Target, N-(5'-phosphoribosyl)anthranilate isomerase from Parvularcula: MTSPLLIKICGLRTSEDAMAAVDNGAQLGGLVFAQASPRRVNLREAHKVRDILFGNAEVVGLFADNAFEEIAATHNAVGLDRIQLHGGEDDAFAERIEKEIGLPVLRAIPVATAAEAEAADRRHASAFLFDAKPPEGSAQKGGHGVAFDWDALAGYKGERKFLLAGGLTPENVAEAIRAARQHSGFVGVDVSSGVERGKGVKDAGLIKAFIEAAKEA

Starting binder, a 90-residue minibinder: RRRRDRDRRRRRRFFFFLLSLYQFLQRIFFRVQNFLFRIRLRLARRARGGDGRAADALERVDEFSENFRSFFGGFLYRFGKFLKRILRRL

The site takes in helical stretches of the target around R50 and D51, from F68 to V78, and from R96 to I101, along with the loop residues F54, G55, G79 and G102. The binder's first helix runs across this surface, with Q26, F29 and F30 near target F54, F37 near target H75, and R40, L41 and A44 near target E100. Its second helix brings L76 and Y77 alongside target F54 and G55. All structures and binding outcomes here are computer predictions, not measurements. Each design makes one swap in the parent sequence, meaning the best binder up to that point.

The Q26R variant's predicted affinity rises above that of the starting binder. Q26, on the first helix, hydrogen bonds to the backbone of target D51 and rests against target D51 and F54. Arginine keeps all of this and adds a salt bridge to the D51 side chain. The gain probably comes from that charge pair, which a neutral glutamine cannot form. The Q26R design becomes the parent sequence.

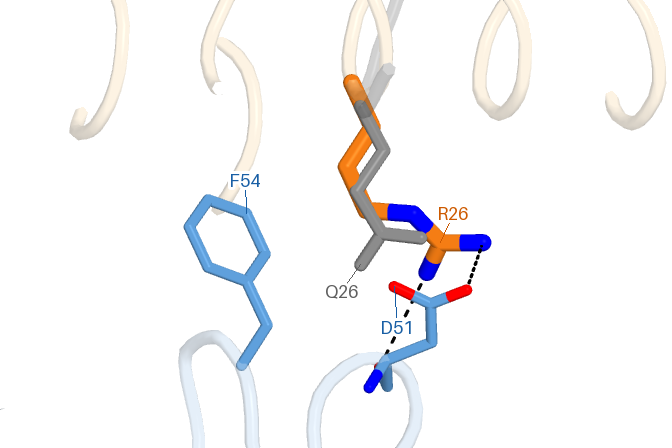
Q26R beside target D51 and F54, with the old side chain in gray, the new one in orange and target residues in blue. These views use one predicted model apiece and draw its polar contacts as dashes; the discussion ignores those that don't recur across predictions.

The predicted effect of F30I on binding is strongly detrimental. One turn along the helix from R26, the F30 ring lies against target R50 and F54, whereas isoleucine makes no lasting contact with the target. A salt bridge between binder R45 and target E69 also disappears. Isoleucine is hydrophobic too, but it is shorter and branches close to the backbone, so it likely cannot reach the surface that the ring covers. F30 stays.

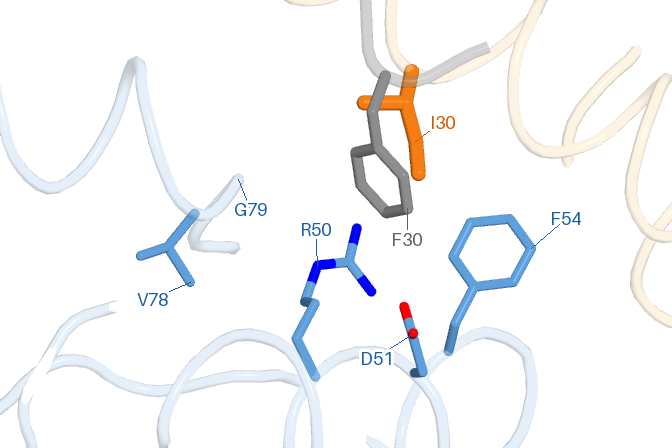
F30I with target R50, D51, F54, V78 and G79.

K81R makes no appreciable difference to modelled binding. K81 sits on the second helix and only grazes target N56, and arginine finds no steady partner there. The swap keeps the positive charge at a position that seems to contribute little with either residue. It is not carried forward.

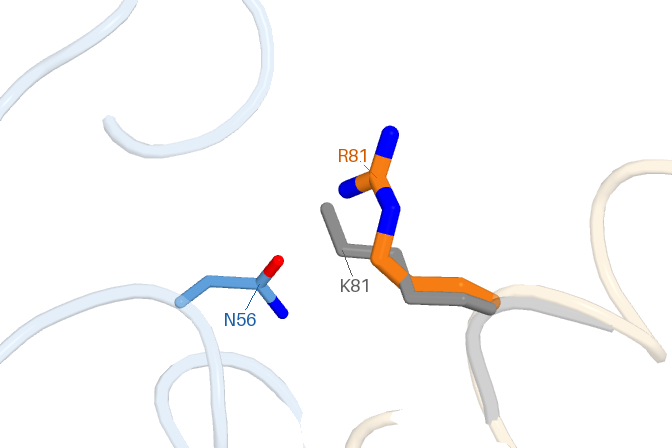
K81R near target N56.

Judged against the parent sequence, the Y77H variant's predicted hold on the target is neither firmer nor looser. Y77, also on the second helix, leans on the loop at target G55. Histidine replaces that packing with a hydrogen bond to the G55 backbone, which is accessible because glycine has no side chain. The two kinds of contact may be worth about the same, and the parent sequence keeps Y77.

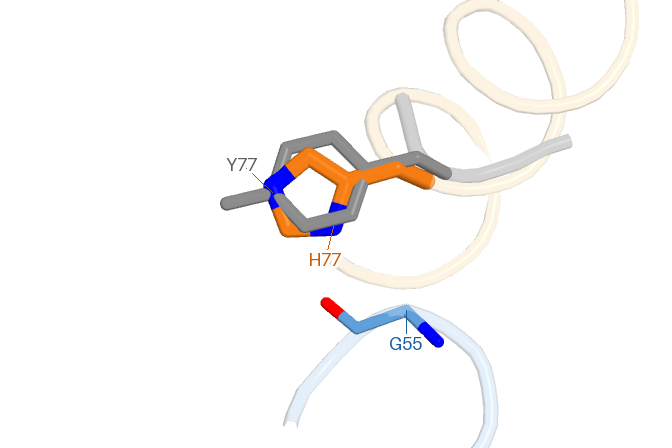
Y77H beside target G55.

Incorporating R40K is expected to reduce affinity sharply. R40, on the first helix, hydrogen bonds to the backbone of target K99 and E100 and lies against target I101 and G102. With lysine, the binder has no reliably predicted placement on the target. R40 meets the end of a target helix, where backbone carbonyls are typically free to accept hydrogen bonds, and its broad guanidinium group can serve more than one at once. Lysine has the same charge but a shorter reach and a single amino group, which suggests that charge alone is not enough. The swap is dropped.

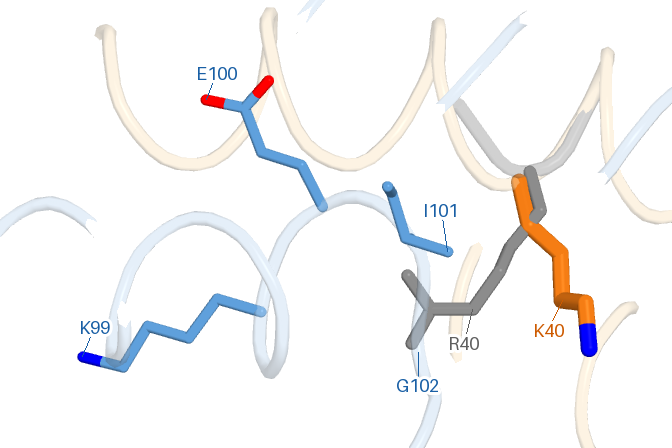
R40K, overlaid on the parent's pose, with target K99, E100, I101 and G102.

Engineered into the parent sequence, F37Q greatly loosens predicted binding. F37 lies in the middle of the first helix's contact face, where it nestles among target A72, H75, N76 and I101 and so links two target helices. The glutamine variant yields no dependable bound arrangement. A flexible, polar side chain is probably a poor substitute for a flat hydrophobic ring in this partly nonpolar spot. F37 is retained.

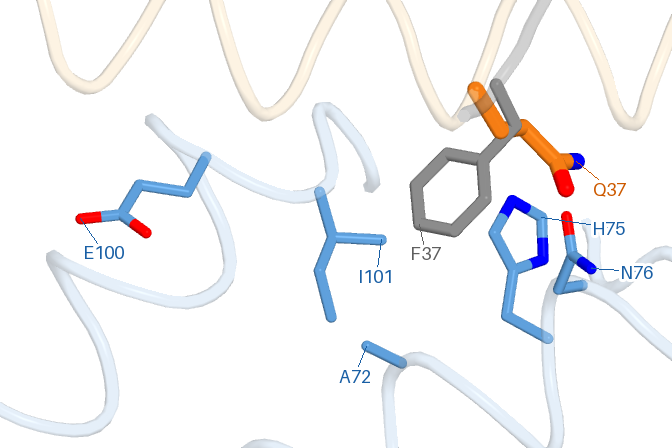
F37Q among target A72, H75, N76, E100 and I101.

The F29D variant's computed affinity sinks far below that of the parent sequence. F29 presses on target F54, which binder R26, F30 and L76 also touch. With aspartate, it is no longer clear how the binder would sit. The likely cause is that the swap removes a ring from this largely hydrophobic cluster and puts a small, charged group where shedding water is costly. The parent sequence is unchanged.

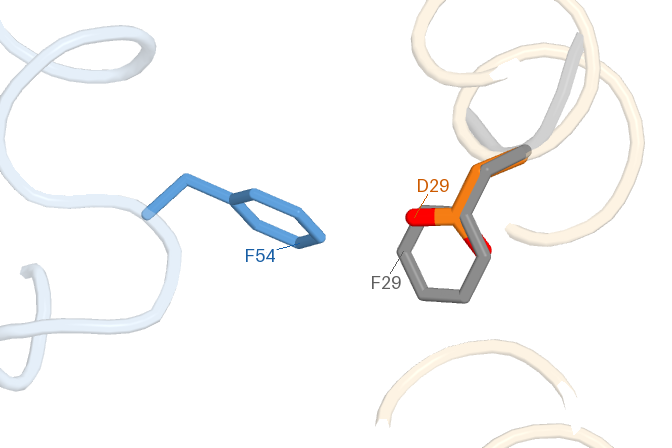
F29D, overlaid on the parent's pose, next to target F54.

The effect of R40F on modelled binding is severely detrimental. Phenylalanine is large and flat, but its side chain cannot donate the hydrogen bonds that R40 makes to the backbone of target K99 and E100. No convincing complex emerges, so there are no new contacts to inspect. Bulk near target I101 and G102 apparently cannot stand in for arginine's polar tip, and R40 stays.

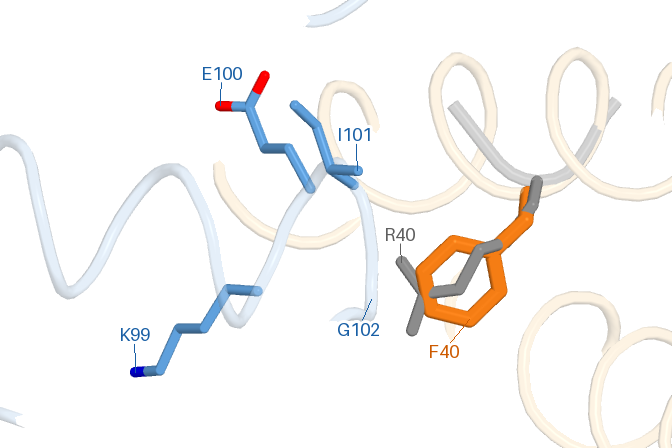
R40F, overlaid on the parent's pose, with target K99, E100, I101 and G102.

A44L is predicted to be highly unfavorable for binding. A44 sits one turn beyond R40 and touches target E100, as leucine also does, but the contacts around it change. Binder R40 comes away from target I101 and G102, and binder L41 from target F68. Farther off, binder F30 gains contact with target G79 and binder K84 gains a hydrogen bond to target N56, without making up the loss. The larger side chain probably wedges this end of the helix away from the target. Alanine is kept.

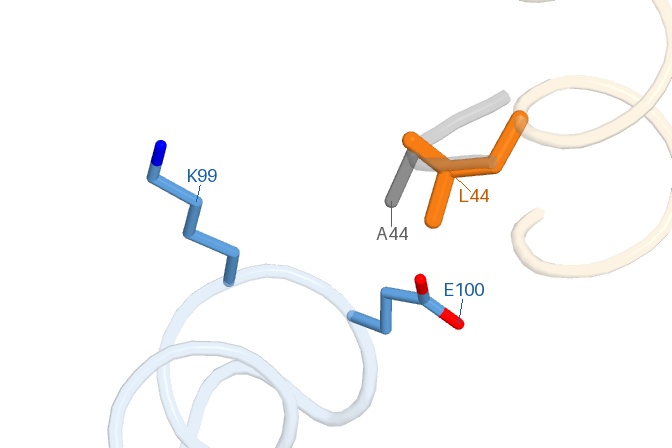
A44L beside target K99 and E100.

Compared with the parent sequence, the R40S variant is expected to hold the target much more loosely. The prediction settles on no trustworthy binding position. Serine can donate a hydrogen bond, but it is probably far too short to reach the backbone of target K99 and E100 or to cover I101 and G102 as arginine does. The swap is not adopted.

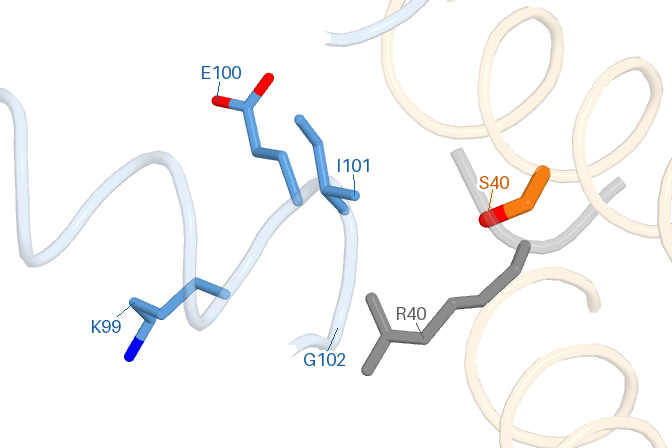
R40S with target K99, E100, I101 and G102.

Incorporating R40E cuts predicted affinity steeply, and again the binder's placement is uncertain. Glutamate offers hydrogen bond acceptors where the backbone of target K99 and E100 appears to need donors, and it brings a negative charge close to target E100. Repulsion may add to the damage, but lysine, phenylalanine and serine also fare badly, so the shared explanation is more likely the loss of arginine's reach and bonding geometry. R40 remains in the parent sequence.

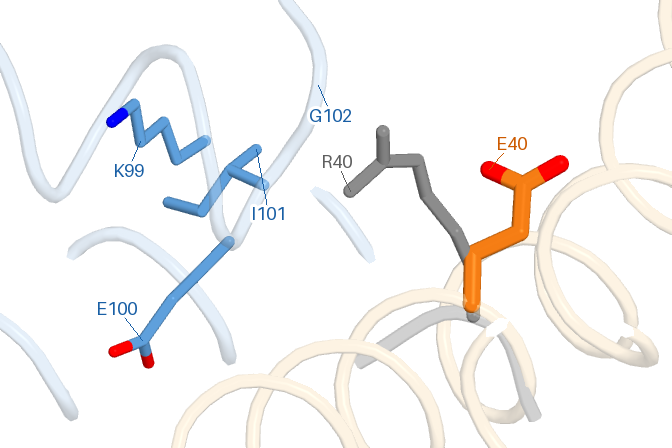
R40E, overlaid on the parent's pose, with target K99, E100, I101 and G102.

Built into the parent sequence, L76I preserves modelled binding. L76 reaches from the second helix to target F54, and isoleucine makes the same contact. The two residues match in size and hydrophobicity, and this side of the cluster seems indifferent to where the side chain branches. With nothing gained, L76 stays.

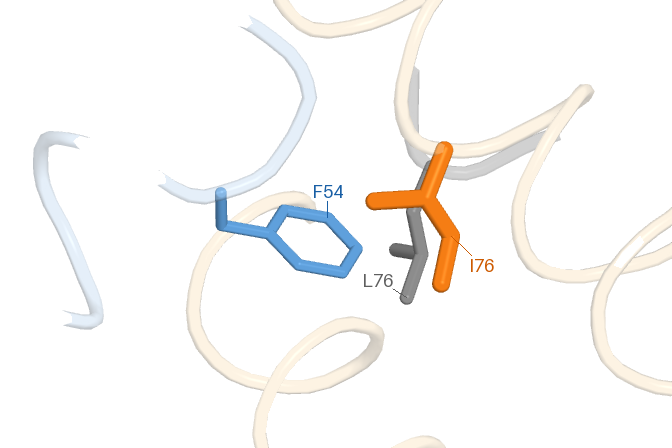
L76I against target F54.

The L41N variant's predicted affinity falls well below that of the parent sequence. L41, next to R40 on the first helix, fits against target F68 and E100. With asparagine, no credible docked structure is obtained. Leucine suits an aromatic ring and the nonpolar stem of a glutamate, while a polar amide of similar size probably packs less well and lacks good hydrogen bond partners here. The swap is discarded.

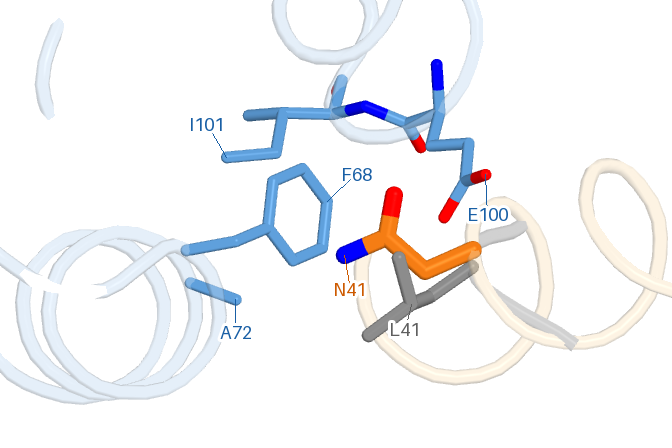
L41N, overlaid on the parent's pose, with target F68, A72, E100 and I101.

The computed effect of R48N on binding is neutral. In the parent sequence, R48 lies toward the far end of the first helix, where it rests on target E100 and forms a salt bridge with it. Asparagine exchanges these contacts for a hydrogen bond to the same residue. A salt bridge at the rim of an interface competes with water, which may be why a neutral polar contact serves about as well. R48 is left in place.

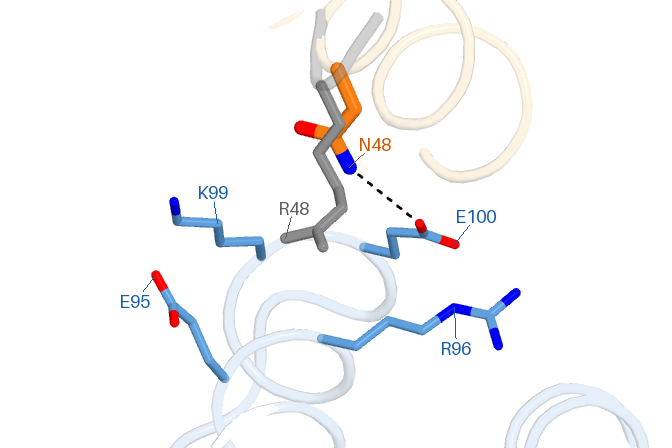
R48N with target E95, R96, K99 and E100.

F37I is strongly unfavorable for predicted binding. Isoleucine still touches target H75 and N76 but loses the ring's contacts with target A72 and I101. Binder L41 shifts onto those two residues and leaves target F68 and E100. Binder N34 loses its hydrogen bond to the backbone of target N76, while the backbone of binder R38 gains one to that residue. Together with F37Q, this suggests that the position needs the size and shape of the ring, and that hydrophobicity alone falls short. F37 stays.

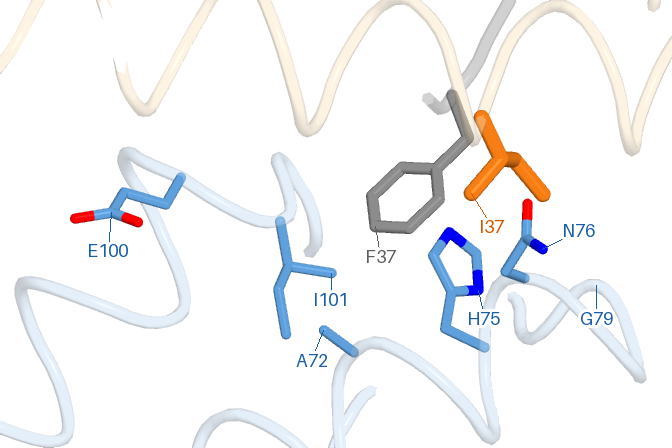
F37I among target A72, H75, N76, G79, E100 and I101.

Judged against the parent sequence, the Y77K variant's modelled hold on the target is firmer. Lysine lies against target G55 just as tyrosine does, with no new hydrogen bond or salt bridge, so the contacts do not explain the gain. Since histidine is also tolerated, this position does not appear to need tyrosine's ring. The swap is carried forward, making Q26R/Y77K the parent sequence.

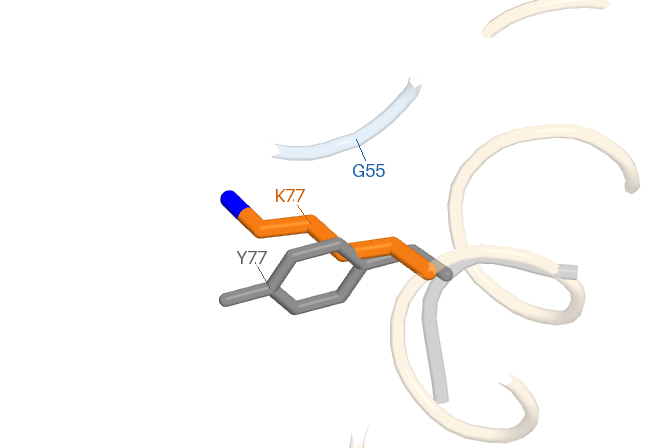
Y77K beside target G55.

Incorporating R45M is not expected to alter affinity. R45, on the first helix, forms a salt bridge with target E100 in the starting binder, but in the current parent sequence it only brushes that residue. Methionine does the same. Removing the charge probably costs little because the side chain is already marginal to the interface. The swap is not kept.

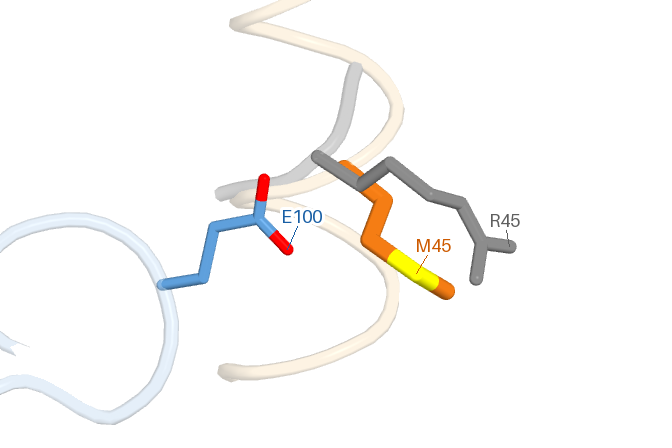
R45M near target E100.

The best design overall is Q26R/Y77K, which has a confidently modelled interface and is predicted to bind more tightly than the starting binder.

Final sequence: RRRRDRDRRRRRRFFFFLLSLYQFLRRIFFRVQNFLFRIRLRLARRARGGDGRAADALERVDEFSENFRSFFGGFLKRFGKFLKRILRRL

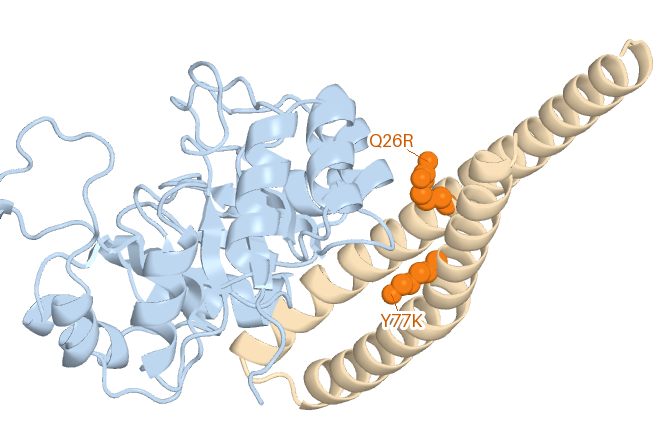
The whole final complex, with the target in pale blue, the binder in pale orange and the Q26R and Y77K side chains as orange spheres.

For this target, the predictions favor a binder whose first helix carries most of the interface in two patches. Around target F54, they favor phenylalanine at binder positions 29 and 30, supported by leucine or isoleucine at 76 and by arginine at 26 to pair with target D51. At the other patch, they favor phenylalanine at 37 to span target A72, H75, N76 and I101, and arginine at 40 to bond with the backbone of target K99 and E100. Leucine at 41 suits target F68 and E100, and the small alanine at 44 appears to let the helix sit close.

The edges allow more freedom. Lysine is preferred at binder position 77, for reasons the contacts leave open, while the swaps tried at 45, 48 and 81 barely change predicted binding. The predictions argue against polar or charged replacements at 29, 37 and 41, isoleucine in place of the rings at 30 and 37, and added bulk at 44. They also argue against every replacement tried for R40, even lysine.